# Nanobody variants against a Chitinophagaceae pyridoxamine 5'-phosphate oxidase

The target was pyridoxamine 5'-phosphate oxidase from Chitinophagaceae: MLGSLTVSQIDDFLQRHSFGRIGYQINGRIYIIPVTYLFDGTSIIAHSREGEKIRALRNQQEVCFQVDEIMDQRNWLSVLVWGLYEEITDPQQRYYALDRLIRKIYKLDVHQAAEKPMELDVQPDQLLAEGAMNIVYRIRVLEKSGRFQRYEPKPS

We started from this nanobody, numbered sequentially along the chain: QVQLQESGGGLVQAGGSLRLSCAASGSTDSIYGTGWYRQAPGKQRELVAVIGKVLTYYADSVKGRFTISRDNAKNTVYLQMDSLRPEDTAVYYCNAVTEEDLGVYYWGQGTQVTVSS

Predicted complex (target, then binder):
Amino acid sequence: MLGSLTVSQIDDFLQRHSFGRIGYQINGRIYIIPVTYLFDGTSIIAHSREGEKIRALRNQQEVCFQVDEIMDQRNWLSVLVWGLYEEITDPQQRYYALDRLIRKIYKLDVHQAAEKPMELDVQPDQLLAEGAMNIVYRIRVLEKSGRFQRYEPKPS
Amino acid sequence: QVQLQESGGGLVQAGGSLRLSCAASGSTDSIYGTGWYRQAPGKQRELVAVIGKVLTYYADSVKGRFTISRDNAKNTVYLQMDSLRPEDTAVYYCNAVTEEDLGVYYWGQGTQVTVSS
């Protein structure tokens, strides 16, 4: 069976996952790279270092974003998002986005852990650098679609 | 709704210490995080420190001297300020955001910190 996901199924799918691919363009060349993310209900939230990708996205904000689950060639789900790149520049909001990303990525269940040092692979300077190389951004979702294939072999 | 009350400000000599408190009331279980800002006369308000669920953040100007912490039993966030300098003189404000909308800030009234040379 081939089909399309409903809006609620797309949203649930985006919330269940934390790893996808961002598609963007530099001078007519298309790049697709992996990105770790959080879906907040309206936007894909992610982070990046400063570099040519970010400079390009500041100039042309149109991006696509994709997440899938692939069991095999006949059993899969795929969600595609089209949207606009937007940086999160308020320092406190930028910090909260990073806090939420770290919790989701590392599945940390640390309620009110004010003094707890970050002992993950994510470096403090990468997270705490104001005006440094660590950019926090969103993809404001303007369009989303989901497709799936399900194949169940007949019982023998 | 969340209401915030700062306390602990005052006059201190350079090199001294103060601890600011940001006590929360109302819907305190929904608080996601708390931030401290400061504003000196004639200057723009600046972010000093933030505490969320996992991470803490400090502005470069206070890193290593200030410590933000939380006491959940008292619904209070603290800013421990050590090795104070005259340039730390400002009105200090705390704010909070809730899980429901991280874009809506609840602010306290501010507390004055004055560091004499």

All structures and outcomes here are a structural model's predictions, plausible but untested by experiment.

## T56L/Y105G

What T56L/Y105G did to predicted binding, relative to the starting design, was essentially nothing. In CDR2, leucine 56 lost a backbone hydrogen bond to target Y95. In CDR3, glycine gave up the tyrosine's hydrogen bonds to target D90 and Q93. The nanobody shifted on the target, but the contacts did not explain why these losses were tolerated. The starting design remained the parent.

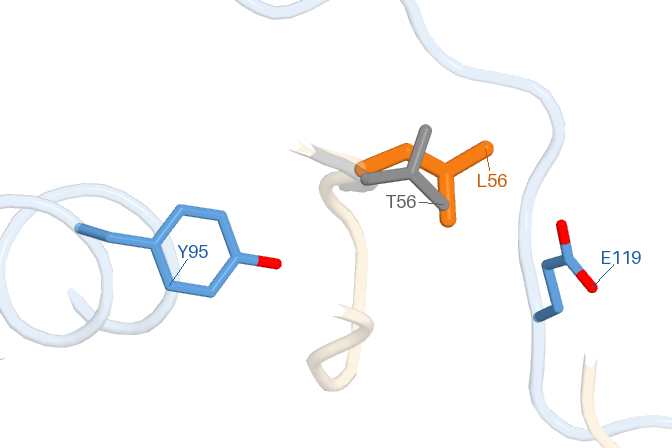
T56L beside target Y95 and E119, with the old side chain in gray, the new in orange and target residues in blue. Here and below, any dashes link polar atoms that lie close in one sampled model; some don't hold up in repeat predictions, and the text doesn't count them.

## T34W/G103E

Next to the parent, the T34W/G103E variant was predicted to bind better. CDR1 position 34 kept its backbone hydrogen bond to target Y96. In CDR3, a glycine that had only grazed target Q93 became a glutamate paired with target R138. That salt bridge was a plausible source of the gain, although neither change was tested alone. We carried both forward.

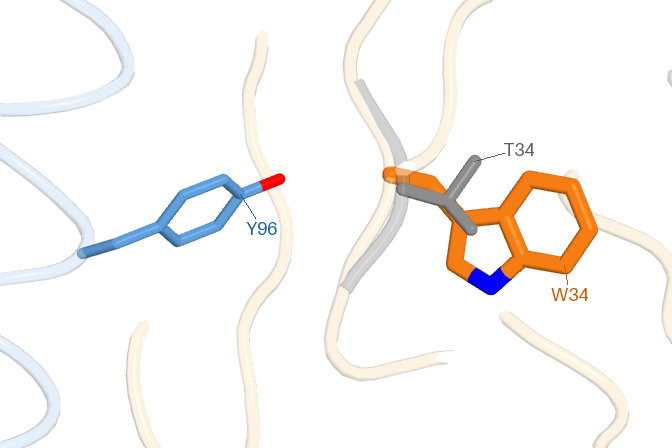
T34W beside target Y96.

## Y32K/Y105P

In the presence of Y32K/Y105P, modelled binding appeared greatly diminished, and the nanobody could not be placed reliably. Its CDR1 tyrosine had rested against target Y96, D99 and R100, while Y105 had engaged target D90, Q92 and Q93. Losing both rings and their hydroxyls may have weakened both patches at once.

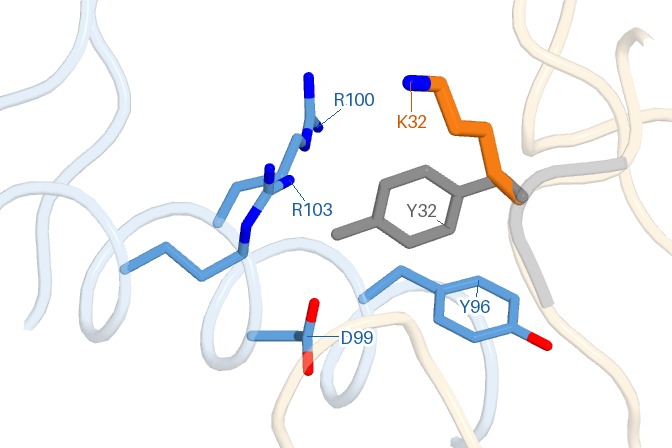
Y32K on the parent's pose, with target Y96, D99, R100 and R103.

## Y32N/V54I

For predicted binding, Y32N/V54I was detrimental. The short asparagine only brushed the target, losing the tyrosine's packing and its hydrogen bond to D99. In CDR2, isoleucine 54 kept the backbone bond to target D99 and added contacts with target I102 and M118. Those gains apparently could not offset the missing ring.

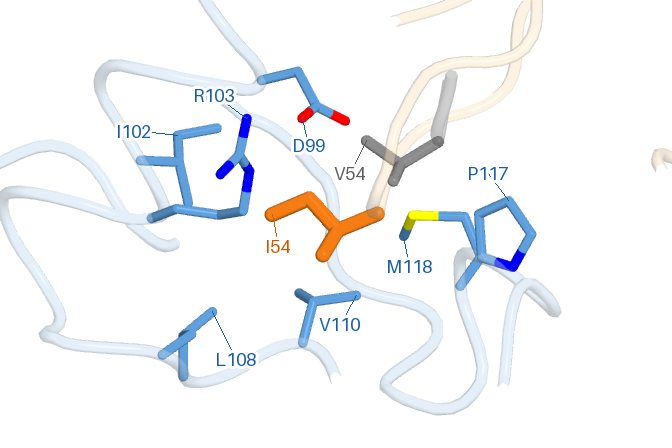
V54I among target D99, I102, R103, L108 and M118.

## N95H/Y105Q

We next evaluated N95H/Y105Q, which badly hurt computed binding. At the base of CDR3, histidine preserved the asparagine's hydrogen bond to target Q92 and added packing against target Q92 and Y96. Glutamine 105 also bonded to Q92, but lost target D90 and Q93. Since glycine at 105 had been tolerated, suspicion fell on the bulkier histidine, though the contacts did not settle it.

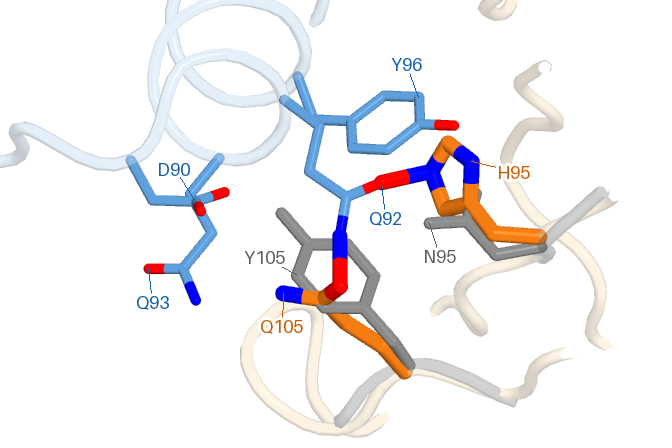
N95H/Y105Q near target D90, Q92, Q93 and Y96.

## L55F/N95P

With L55F/N95P, predicted binding came out far weaker than for the parent. In CDR2, phenylalanine kept the leucine's contacts and reached further, to target L120 and L127. Proline 95, however, lost the hydrogen bond to target Q92. Proline also lacks a backbone NH and might have disturbed the strand leading into CDR3, making it the likelier culprit.

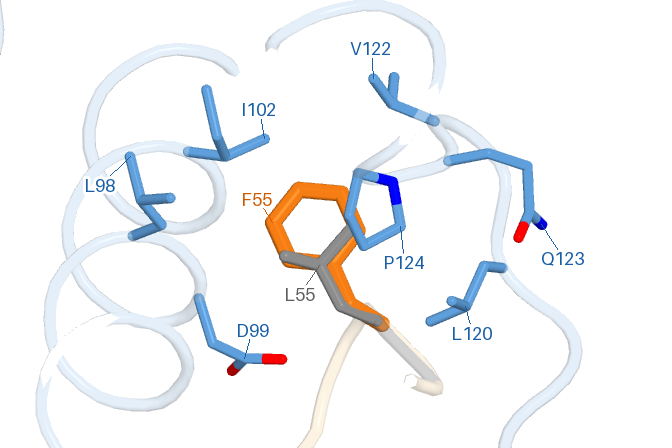
L55F near target L98, D99, I102, L120 and P124.

## Y32F/Y105R

What Y32F/Y105R did to modelled binding was essentially nothing, so the parent stayed. Phenylalanine 32 retained the packing on target Y96, D99 and R100 but had no hydroxyl to bond with D99. Arginine 105 traded the tyrosine's contacts for a salt bridge to target D90 and a hydrogen bond to target Q92. Either both changes were harmless, or a loss and a gain cancelled.

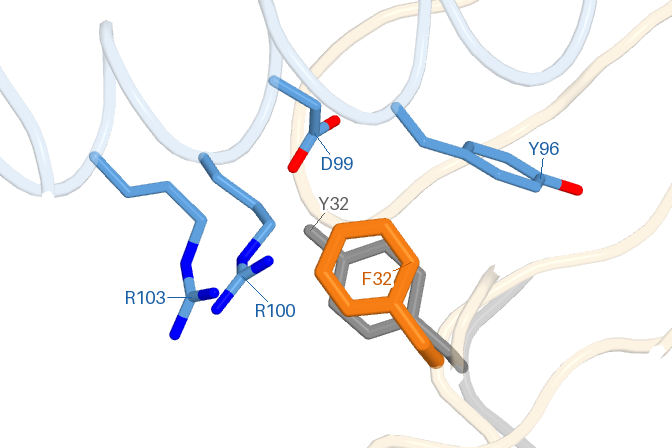
Y32F beside target Y96, D99, R100 and R103.

## V50W/V54H/L55N

Next to the parent, the V50W/V54H/L55N variant was expected to bind far worse, and no dependable complex emerged. These CDR2 side chains had all been aliphatic: V50 lay against target Q92 and Y96, V54 against target D99 and R103, and L55 reached target L98, I102 and P124. Added bulk at 50 and polar groups at 54 and 55 probably suited this close, partly hydrophobic fit poorly.

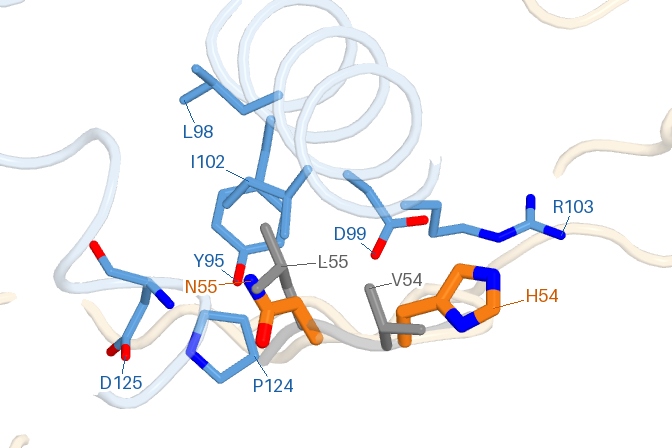
V54H/L55N on the parent's pose, near target Y95, L98, D99, I102 and R103.

## Y32W/G52Y

In the presence of Y32W/G52Y, predicted binding appeared sharply diminished, again without a trustworthy placement. CDR2 glycine 52 had just skimmed target Y96 and D99, which the nanobody's Y32 also contacted. Enlarging both residues may have overcrowded that stretch of helix.

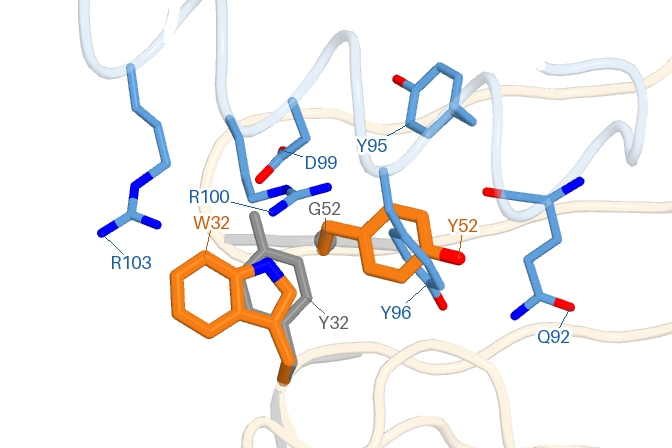
Y32W/G52Y on the parent's pose, near target Y95, Y96, D99 and R100.

## L102F/Y105R

For predicted binding, L102F/Y105R was beneficial. In CDR3, phenylalanine kept the leucine's backbone bond to target Q93 and its packing on target R100, and also lay against target Y96. Arginine 105 again replaced the tyrosine's hydrogen bond to target D90 with a salt bridge. That arginine had brought no net gain alongside Y32F, so the new aromatic contact may have mattered, as may keeping the nanobody's Y32. This variant became the parent.

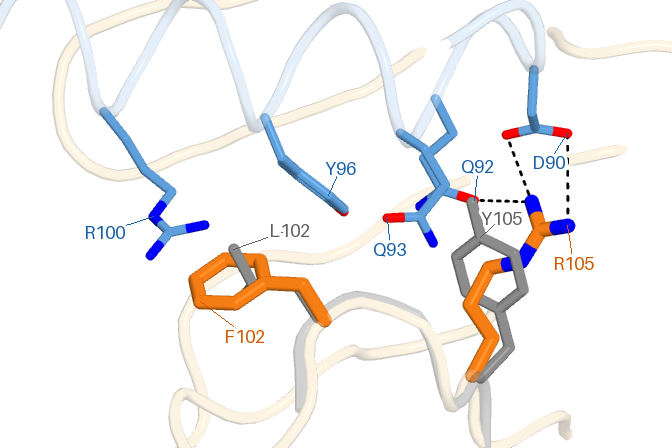
L102F/Y105R with target D90, Q92, Q93, Y96 and R100.

## K53R/Y58M/F102V

We then evaluated K53R/Y58M/F102V, which hurt modelled binding. In CDR2, arginine 53 kept the lysine's contacts but brought its positive charge close to target R103, and methionine 58 lost a faint touch on target E119. Valine 102 held the backbone bond to target Q93 but no longer packed on target Y96 or R100. Both repulsion and lost packing could have contributed.

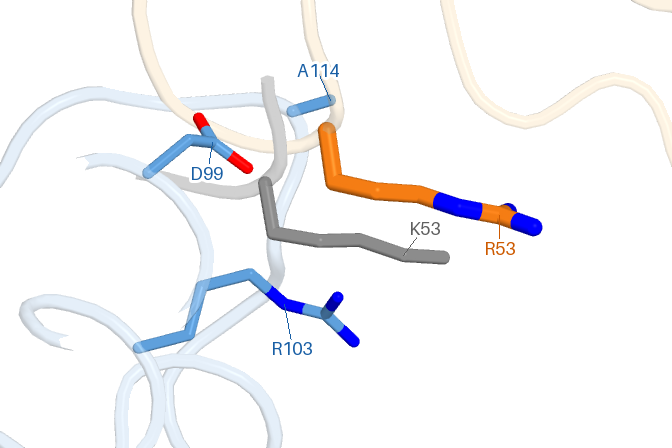
K53R near target D99, R103 and A114.

## V54L/F102Y

With V54L/F102Y, computed binding came out weaker than for the parent. Leucine 54 packed more widely, adding target I102, but lost the backbone-to-backbone hydrogen bond with target M118. Tyrosine 102 gained a hydrogen bond to target R100 and came away from target Y96. Neither trade seemed to pay, though their costs could not be separated.

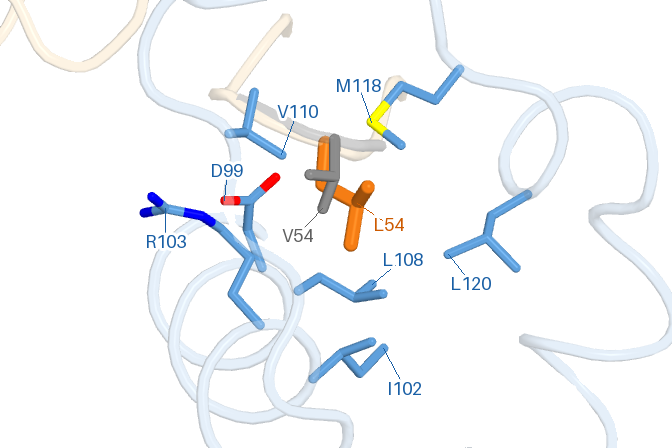
V54L among target D99, I102, R103, L108 and M118.

## Y32W/G33L

What Y32W/G33L did to predicted binding was reduce it severely, leaving the complex uncertain. In the parent, Y32 had hydrogen-bonded to target D99 and R103, with G33 just touching target Y96. Crowding was again plausible, but because Y32W always came with an enlarged glycine position, we could not blame the tryptophan alone.

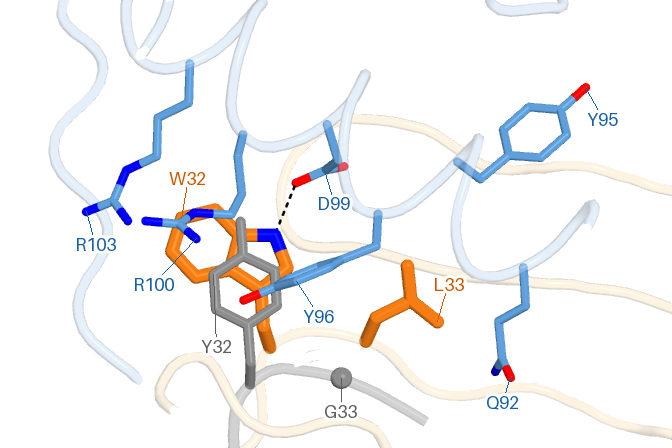
Y32W/G33L near target Y95, Y96, D99 and R100.

## W34P/F102W

Next to the parent, the W34P/F102W variant was modelled as binding far worse. Proline, which cannot donate a backbone hydrogen bond, lost position 34's link to target Y96. Tryptophan 102 packed on target I45, Y96 and A97 but let go of Q93 and R100. The whole nanobody shifted, perhaps because both backbone anchors were gone.

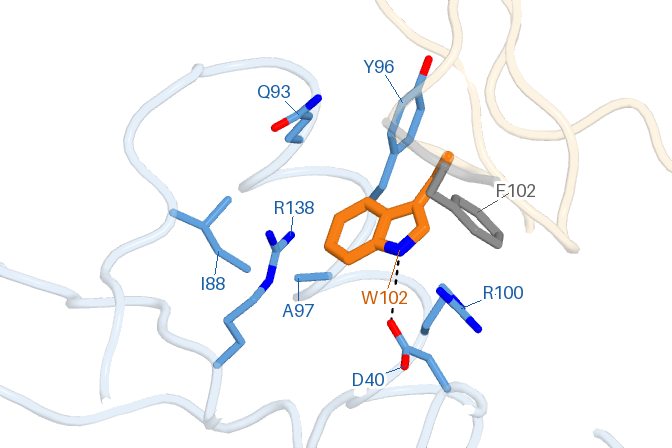
F102W near target Q93, Y96, A97 and R100.

## Y32M/T56S

In the presence of Y32M/T56S, predicted binding appeared diminished. Methionine 32 still packed on target Y96, D99 and R100, but lost the hydrogen bonds to D99 and R103. Serine 56 lost the backbone bond to target Y95, and the nanobody's V50 and L55 stopped packing on that ring. A flexible chain seemed an incomplete substitute for tyrosine, though the looser CDR2 could also explain the result.

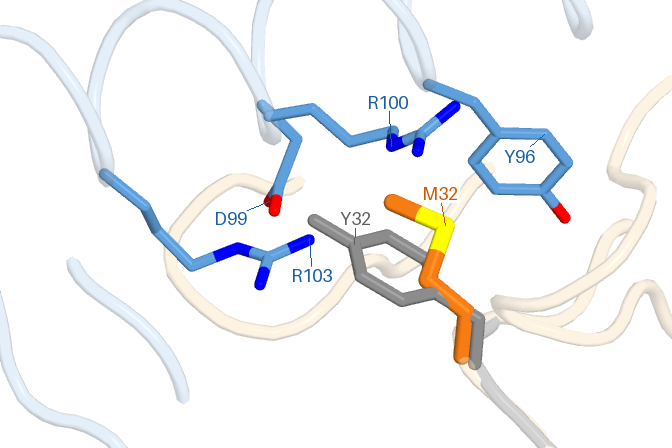
Y32M beside target Y96, D99, R100 and R103.

## I51V/L55F/Y58G

For modelled binding, I51V/L55F/Y58G, all in CDR2, was beneficial. Valine 51 gave up packing on target P117, and glycine 58 dropped a marginal contact with target E119. Phenylalanine 55 left target I102 and L120 but spread across target Y95, L98, P124, D125 and L128. The backbones of nanobody residues 52 and 55 now bonded to target Y95, in place of residue 56. The ring probably filled this largely hydrophobic patch better, perhaps helped by its smaller neighbours. We carried all three forward.

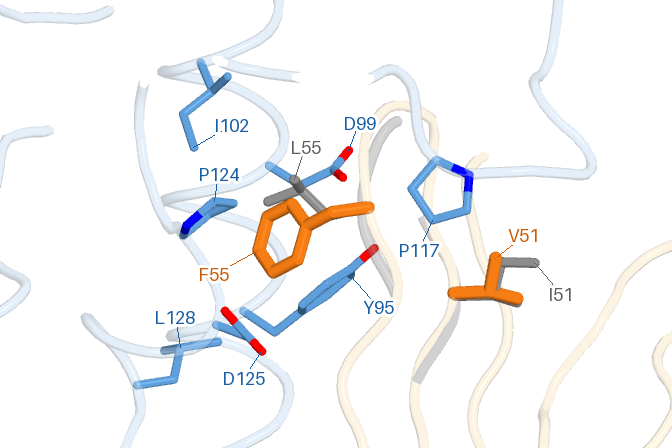
I51V/L55F near target Y95, D99, I102, P117, P124 and L128.

## F55L/R105Y

We evaluated the double reversion F55L/R105Y, which hurt predicted binding. Leucine 55 regained target I102 but lost L98, D125 and L128. Tyrosine 105 offered target D90 a hydrogen bond in place of the salt bridge. This supported keeping the phenylalanine and arginine, without telling us which mattered more.

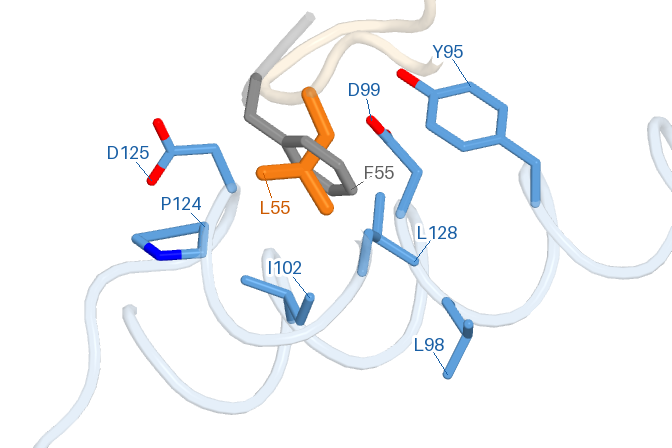
F55L among target Y95, L98, I102, P124, D125 and L128.

## What the predictions favor

The best design carried T34W/I51V/L55F/Y58G/L102F/G103E/Y105R, and was predicted to bind far better than the start, with a confidently modelled interface.

Its sequence was: QVQLQESGGGLVQAGGSLRLSCAASGSTDSIYGWGWYRQAPGKQRELVAVVGKVFTYGADSVKGRFTISRDNAKNTVYLQMDSLRPEDTAVYYCNAVTEEDFEVRYWGQGTQVTVSS

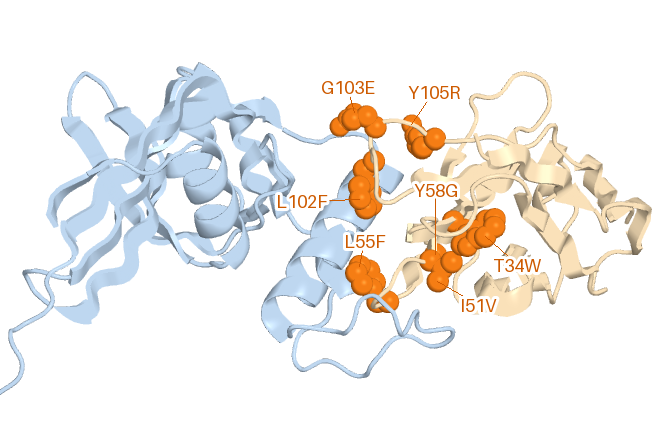
The final complex, with the target pale blue, the nanobody pale orange and side chains that differ from the start as orange spheres.

The interface centered on the target helix from P91 to R103. Along it, the predictions favored aromatic rings on the nanobody: tyrosine or possibly phenylalanine at 32 against target Y96, D99 and R100, phenylalanine at 102 against target Y96 and R100, and phenylalanine at 55 between target Y95, L98, P124 and L128.

They also favored complementary charges, with nanobody E103 facing target R138 and nanobody R105 facing target D90. Compact residues suited the close approaches: glycine at 33 and 52, valine at 50 and 54, and asparagine at 95, bonded to target Q92. Backbone hydrogen bonds from CDR1 to target Y96, and from CDR2 to target Y95 and D99, completed the fit.

The changes to avoid, each seen only in combination, were prolines at 34, 95 or 105, extra bulk at the compact positions, polar replacements at 54 and 55, arginine at 53 beside target R103, and nonaromatic residues or tryptophan at 32 and 102.